# Designing a minibinder for ADP-ribose pyrophosphatase YjhB

The target is ADP-ribose pyrophosphatase YjhB, a NUDIX family protein from Marinilabiliaceae.

Target sequence: MYKIFFKERVLLLTNQIDSVLTPDFSAIHKLGSEGELKKFIQDFLSHESHKEAYIYHHNEVELFRRLKKHFKYIPAAGGLVWDRNKKKFLGLHRRGCNDLPKGKLEKGETFETAAIREVSEECNIGHLQILRPLKSTFHIYHLNNLPILKETKWFEMIYHGEKAPSPQKEEDINQVKWIGPENIESFLENTYPSIKDLIKISFDNFAKFKI

Starting binder sequence: MSDDDDAGVYFDENGNYLFKNPEALSPKIKEEVNKLVKEYFKKNGDDDDDEAFFKLAKTVSKVVKKAKKK

The predicted pose of the binder on its target:
Amino acid sequence: MYKIFFKERVLLLTNQIDSVLTPDFSAIHKLGSEGELKKFIQDFLSHESHKEAYIYHHNEVELFRRLKKHFKYIPAAGGLVWDRNKKKFLGLHRRGCNDLPKGKLEKGETFETAAIREVSEECNIGHLQILRPLKSTFHIYHLNNLPILKETKWFEMIYHGEKAPSPQKEEDINQVKWIGPENIESFLENTYPSIKDLIKISFDNFAKFKI
Amino acid sequence: MSDDDDAGVYFDENGNYLFKNPEALSPKIKEEVNKLVKEYFKKNGDDDDDEAFFKLAKTVSKVVKKAKKK
């Protein structure tokens, strides 16, 4: 299943409507022609009443491939970075919102290389080890009326260094800190829906921070 | 073609299933509609049976209209 966020709204691509559909759904499209798909996407983007919209197809990968053609695609990468004891993860505050370290791929980069670079730059740390890939997050925004689909590939990492993480001097990041059981609730209160979803999916039991 | 005279639930020419003014529906009606739609997809996922989809749309429309009458 793909969850594609547009602000607080979600577009779900799924072959499992019978198990995932909520009573608050706003629209369902059974995948048909390219013209029908284009119109459904336009209706979703232009109507705020579509809080939770669904597209059904038996092949979710093919559905995503077809959907992607209606957007400018921007690849990005980031890290869910554990401290040495794997008890806290690295969070940051950027432009009034809590976030994880991430950024766009540069020309010729792999997703893995981009993820390490973005964590290192934004948090002023080295000694990062990728443990495994995580699921991607997806969100939509407009740039000069052009619909953008941004995919962020996430990597679970561990920080082996001793240097305290600190914000990059550029104006976008004003705080970097370790997030654990004592501050996870406040972190999640002021973050993006895609980040809430990533954290929920990445824990076998999201209650690990509840005693 | 969209029909703006029908408040609530309608079926458009593109096979879209849309709520107009969804906050007017009670939680219980939303749950009933959710159940009907889930049953449709469980039985008819990739099937090209347009009659089953039209029956779903009509059934949902009746449920919503009945709820608005009290």

Every structure here is modelled, and every gain, loss or lack of change is computed rather than measured.

## Step 1: L18N

Does the L18N variant gain or lose affinity compared with the template, the best design so far?

Prediction: It loses affinity.

Binder Leu18, on strand 2, only grazes target Ser26 and Ala27, and the Asn variant has no reliable pose. Asn is polar and less suited to strands, so it may unsettle a segment whose neighboring residues pair with the target's backbone. The starting design remains the template.

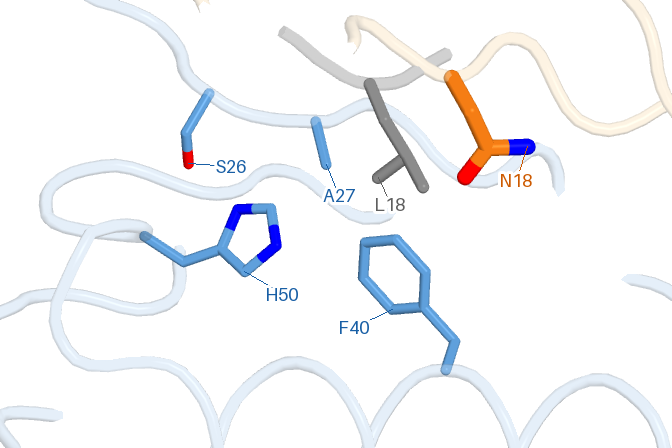
L18N near target Ser26, Ala27, Phe40 and His50, with the old side chain gray, the new one orange and target residues blue. Only one of the repeated predictions is pictured each time, with dashes for its possible hydrogen bonds; only those that persist from model to model count as bonds in the text.

## Step 2: K30Y

Does K30Y reduce binding to the target?

Prediction: Yes, it reduces it greatly.

Binder Lys30, in helix 1, rests against target Pro23 and forms a salt bridge with target Asp24. With Tyr, the binder cannot be placed with confidence. A neutral ring cannot supply that charge pairing, which probably contributes to the loss. Lys30 stays.

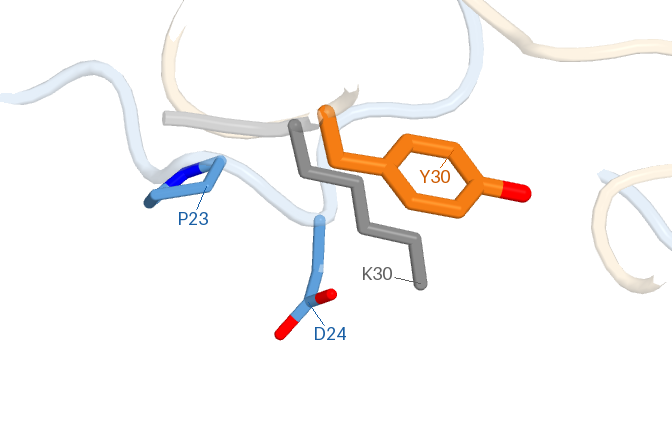
K30Y near target Pro23 and Asp24, with the variant laid onto the template's pose.

## Step 3: Y40H/V60I

Does Y40H/V60I disrupt the binder's association with the target?

Prediction: No, association is strongly promoted.

Binder Tyr40, in helix 1, hydrogen bonds to target Lys30, whereas His40 makes no lasting target contact. Neither does Val or Ile at position 60, in helix 2. Elsewhere, binder Tyr17 gains packing against target Lys30, binder Asn34 gains a hydrogen bond to the backbone of target Leu21, and binder Val33 leaves target Phe25.

The benefit may be indirect, through how the binder's helices settle, and this step cannot assign it to either replacement. The double variant becomes the template.

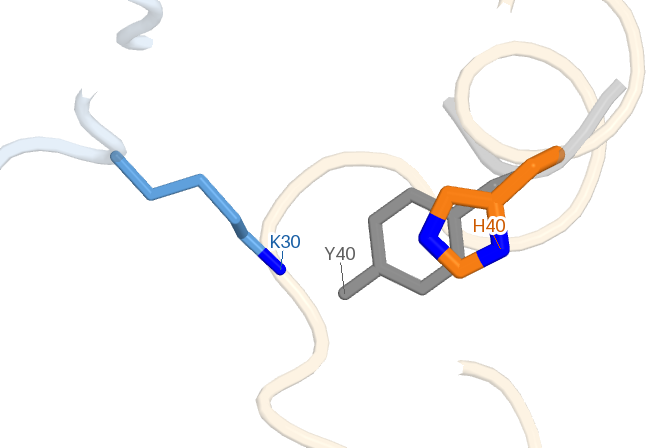
Y40H shown with target Lys30.

## Step 4: N34S

Does the N34S variant gain or lose affinity relative to the template?

Prediction: It loses a great deal of affinity.

Binder Asn34, in helix 1, hydrogen bonds to the backbone of target Leu21 and lies against target Leu21, Thr22 and Pro23. The Ser variant yields no dependable pose. Ser may be too short to keep these contacts while offering little helix stability in return. The template is unchanged.

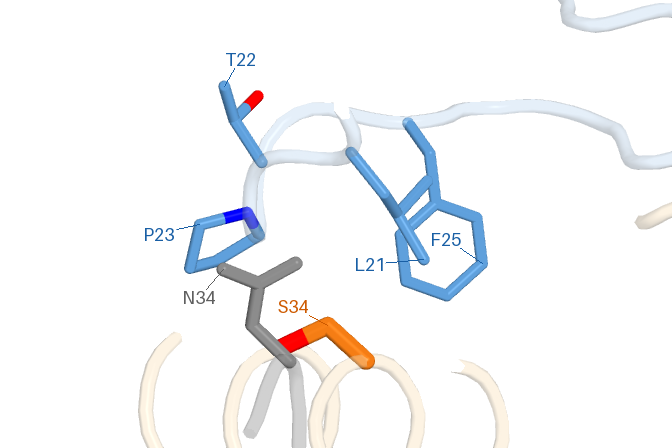
N34S beside target Leu21, Thr22, Pro23 and Phe25.

## Step 5: Y17L

Does Y17L weaken binding to the target?

Prediction: Yes, it weakens it.

Binder Tyr17, on strand 2, shares backbone hydrogen bonding with target Ile28 and packs against target Ile28 and Lys30. Leu keeps both interactions with Ile28 but trades Lys30 for target Phe25. Binder Asp12 also comes close to the like-charged target Asp43, and binder Asp46 switches its hydrogen bond from target His58 to Tyr56.

The broad aromatic ring may seat the strand better than Leu does, although the surrounding changes could also matter. Tyr17 is retained.

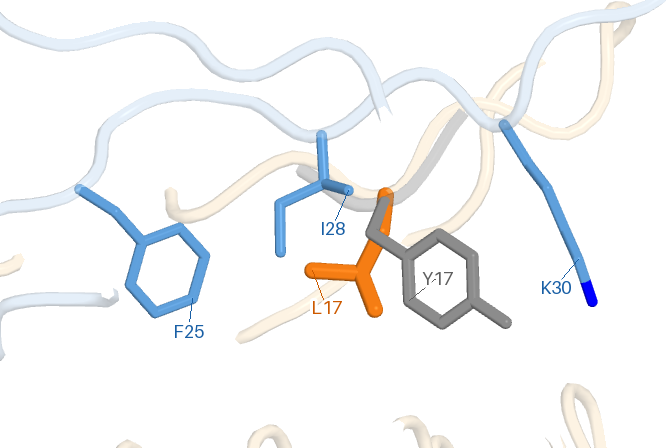
Y17L among target Phe25, Ile28 and Lys30.

## Step 6: F41I

Does F41I disrupt association with the target?

Prediction: Yes, association is severely disrupted.

Binder Phe41, in helix 1, nestles against target Ile17, Ile28, Lys30 and Tyr56. No convincing pose emerges with Ile. Although also hydrophobic, Ile is shorter and branches near the backbone, so it probably cannot fill this largely nonpolar patch as the ring does. Phe41 stays.

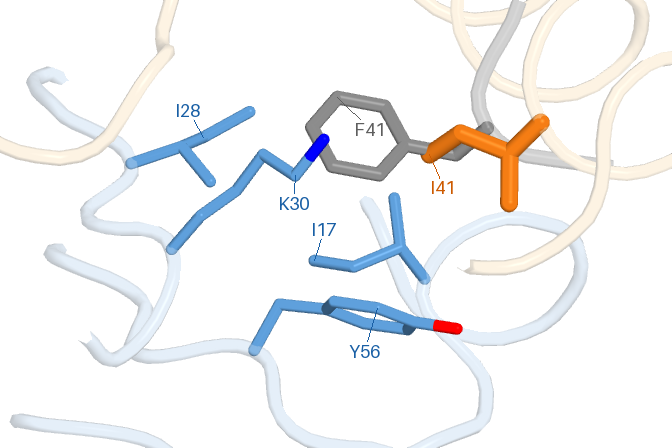
F41I among target Ile17, Ile28, Lys30 and Tyr56, with the variant laid onto the template's pose.

## Step 7: N34M/G45Y

Is affinity gained or lost with N34M/G45Y?

Prediction: Much affinity is lost.

In the template, binder Asn34 meets the target loop from Leu21 to Pro23, and the backbone of binder Gly45, in a loop, hydrogen bonds to target Lys30. The variant's placement is uncertain. Met could crowd the target loop, or Tyr could restrict a turn that needs the flexibility of Gly. The two effects cannot be separated, and neither replacement is kept.

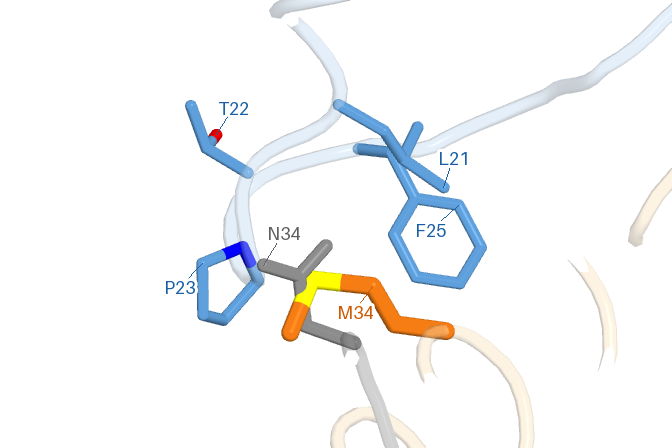
N34M beside target Leu21, Thr22, Pro23 and Phe25.

## Step 8: D48L

Does D48L reduce binding to the target?

Prediction: Yes, it reduces it sharply.

Binder Asp48 lies in an acidic loop and only brushes target Lys30. The Leu variant has no trustworthy pose. So faint a contact hardly explains the loss, but Leu removes a negative charge near that lysine and puts a hydrophobic group in a polar loop, either of which may be costly. Asp48 remains.

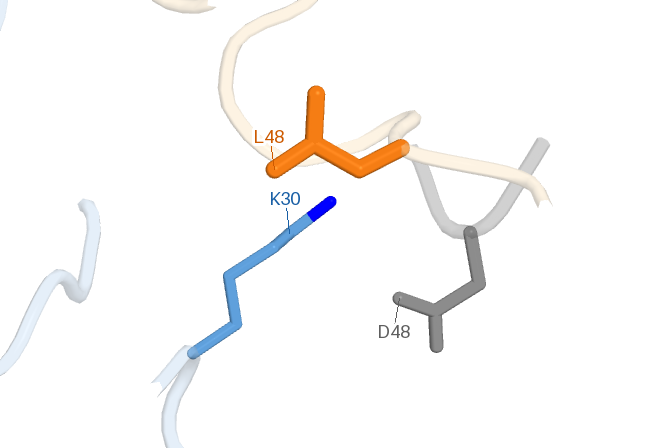
D48L near target Lys30, with the variant laid onto the template's pose.

## Step 9: N34A

Does N34A disrupt the binder's association with the target?

Prediction: No, association is promoted.

Ala at binder position 34 gives up the hydrogen bond and packing that Asn makes with target Leu21, along with the contact with Thr22, and touches only Pro23. That hydrogen bond is therefore dispensable in the model. Ala favors helices more than Asn or Ser does, and its methyl group suits the nonpolar proline ring, which could explain why two small residues fare so differently. N34A joins the template.

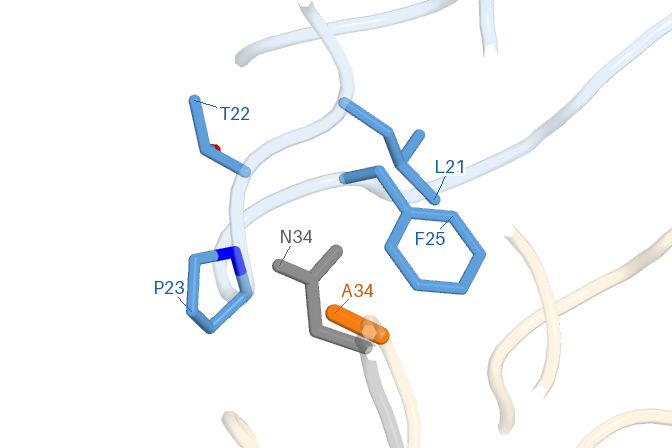
N34A beside target Leu21, Thr22, Pro23 and Phe25.

## Step 10: N16T

Does the N16T variant gain or lose affinity compared with the template?

Prediction: It gains affinity.

Binder Asn16, on strand 2, hydrogen bonds to target His29 and leans on target Phe40. Thr preserves both contacts and adds packing against His29. Nearby, binder Asn14 gains a hydrogen bond to the backbone of target Glu36 and contact with target Lys39.

Thr plausibly fits because its branched side chain favors strands and offers both a hydroxyl and a methyl group. N16T is carried forward.

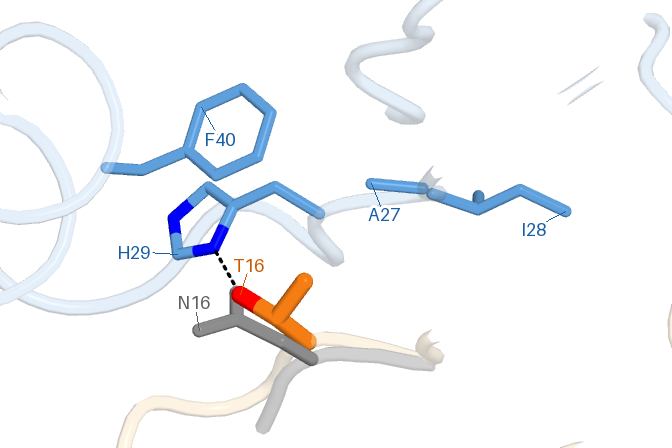
N16T near target Ala27, Ile28, His29 and Phe40.

## Step 11: K68L

Does K68L weaken binding to the target?

Prediction: Yes, it weakens it substantially.

Binder Lys68, near the end of helix 2, has no persistent contact with the target, yet the Leu variant cannot be positioned reliably. The contacts do not explain this result. Lys68 is retained.

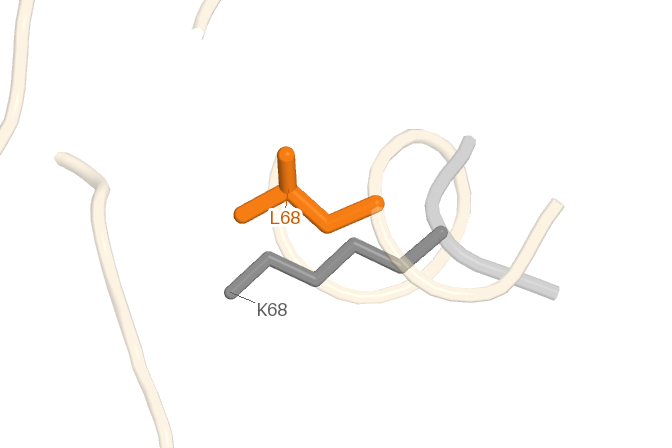
K68L, with the variant laid onto the template's pose and no target residue close enough to be drawn.

## Step 12: L18I

Does L18I disrupt association with the target?

Prediction: No, association is essentially unaffected.

Binder Leu18 skims target Ser26, Ala27 and His50, while Ile skims only Ser26 and Ala27. Taken with the loss for Asn, this suggests that the position needs a hydrophobic residue compatible with a strand, and that its exact shape matters less. The template keeps Leu18.

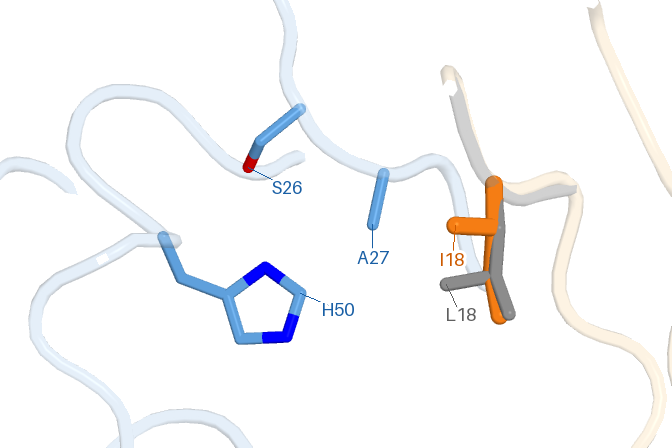
L18I near target Ser26, Ala27 and His50.

## Step 13: N14K

Is affinity gained or lost with N14K?

Prediction: It is lost, by a wide margin.

Binder Asn14, in the loop before strand 2, hydrogen bonds to the backbone of target Glu36 and packs against target Glu36 and Lys39. Lys makes only glancing contact with Glu36, and the pose shifts. Binder Gly15 loses its backbone pairing with target Lys30, and binder Thr16 loses its hold on target His29.

New packing around target Pro23 and Phe25 does not compensate. The short amide of Asn seems to anchor this end of the strand in a way that long, flexible Lys cannot. Asn14 stays.

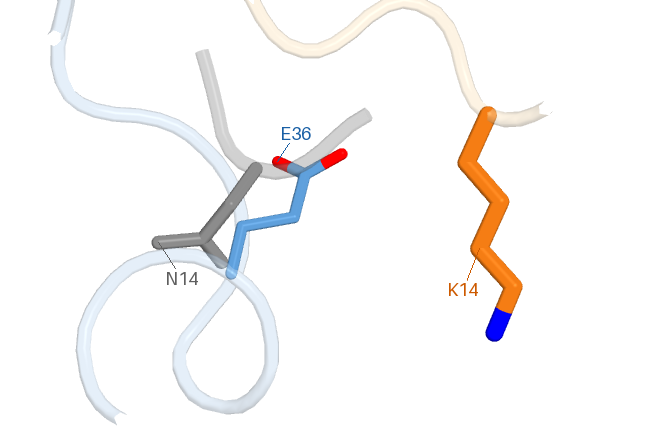
N14K near target Glu36, with the old binder laid onto the new pose.

## Step 14: H40Y

Does H40Y reduce binding to the target?

Prediction: Yes, it reduces it markedly.

Binder His40 has no stable target contact, and the restored Tyr only grazes target Lys30. Some contacts appear elsewhere, but binder Asn14 loses its hydrogen bond to target Glu36 and its packing against Lys39, and binder Thr16 no longer packs against target His29.

Because Ile60 remains, this reversal isolates a benefit of His40 in the current template. The smaller ring may let the binder seat better. His40 is kept.

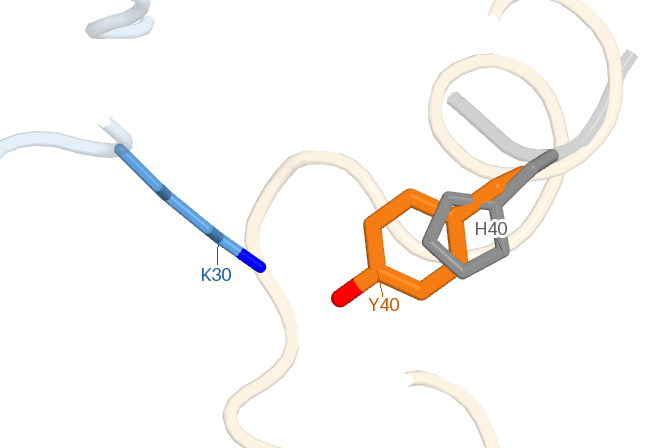
H40Y shown with target Lys30.

## Step 15: N14A

Does N14A disrupt the binder's association with the target?

Prediction: Yes, association is heavily disrupted.

Ala at binder position 14 still touches target Glu36 but lacks the hydrogen bond of Asn and its contact with target Lys39. Despite some new packing elsewhere, binder Thr16 stops packing against target His29, binder Lys42 leaves target Asp18, and binder Asp48 loses a salt bridge with target Lys30.

Both a longer and a shorter residue fare poorly here, which points to the Asn amide as the important feature. The template is unchanged.

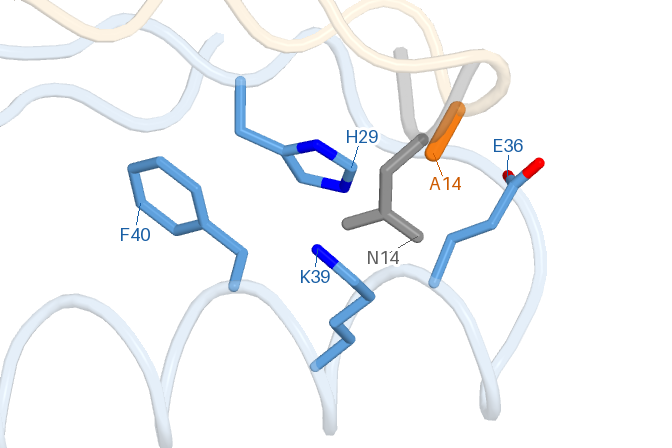
N14A near target His29, Glu36, Lys39 and Phe40.

## The final design

The best design is the template from step 10, carrying N16T/N34A/Y40H/V60I. It is predicted to bind far better than the starting design, with a confidently modelled interface.

Final binder sequence: MSDDDDAGVYFDENGTYLFKNPEALSPKIKEEVAKLVKEHFKKNGDDDDDEAFFKLAKTISKVVKKAKKK

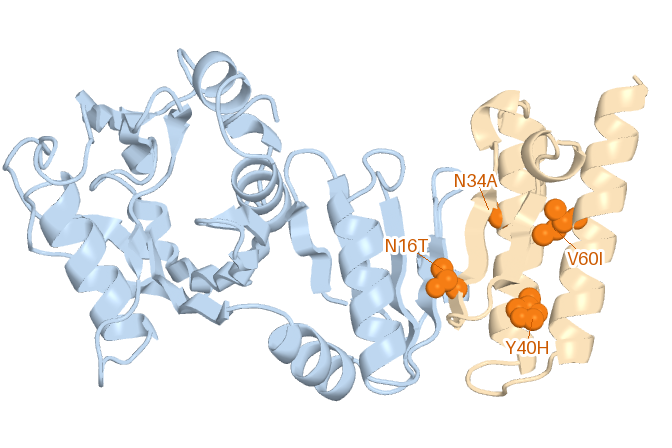
The whole final complex, with the target pale blue, the binder pale orange and side chains that differ from the start as orange spheres.

## What this target wants from a binder

The predictions favor a binder strand whose Gly15, Tyr17 and Phe19 pair with the backbone of target Lys30, Ile28 and Ser26. In and around this strand, they favor Asn14 to reach the backbone of target Glu36, Thr16 against target His29 and Phe40, an aromatic ring at position 17, and Leu or Ile at position 18.

In binder helix 1, they favor Phe41 against target Ile17, Ile28 and Tyr56, small Ala34 against target Pro23, and positive Lys30 opposite target Asp24. Binder Val37, Lys38 and Lys42 cover target Leu21 and Asp18, though they are untested. The following binder loop meets target Lys30 through the backbone of Gly45 and Asp47 and the negative charge of Asp48.

The predictions disfavor Lys or Ala at binder position 14, Asn at 18, Ser at 34, aliphatic substitutes for the rings at 17 and 41, and uncharged, bulky replacements at 30 and 48. They also favor His over Tyr at 40 and Lys over Leu at 68, so even residues without a lasting target contact deserve care.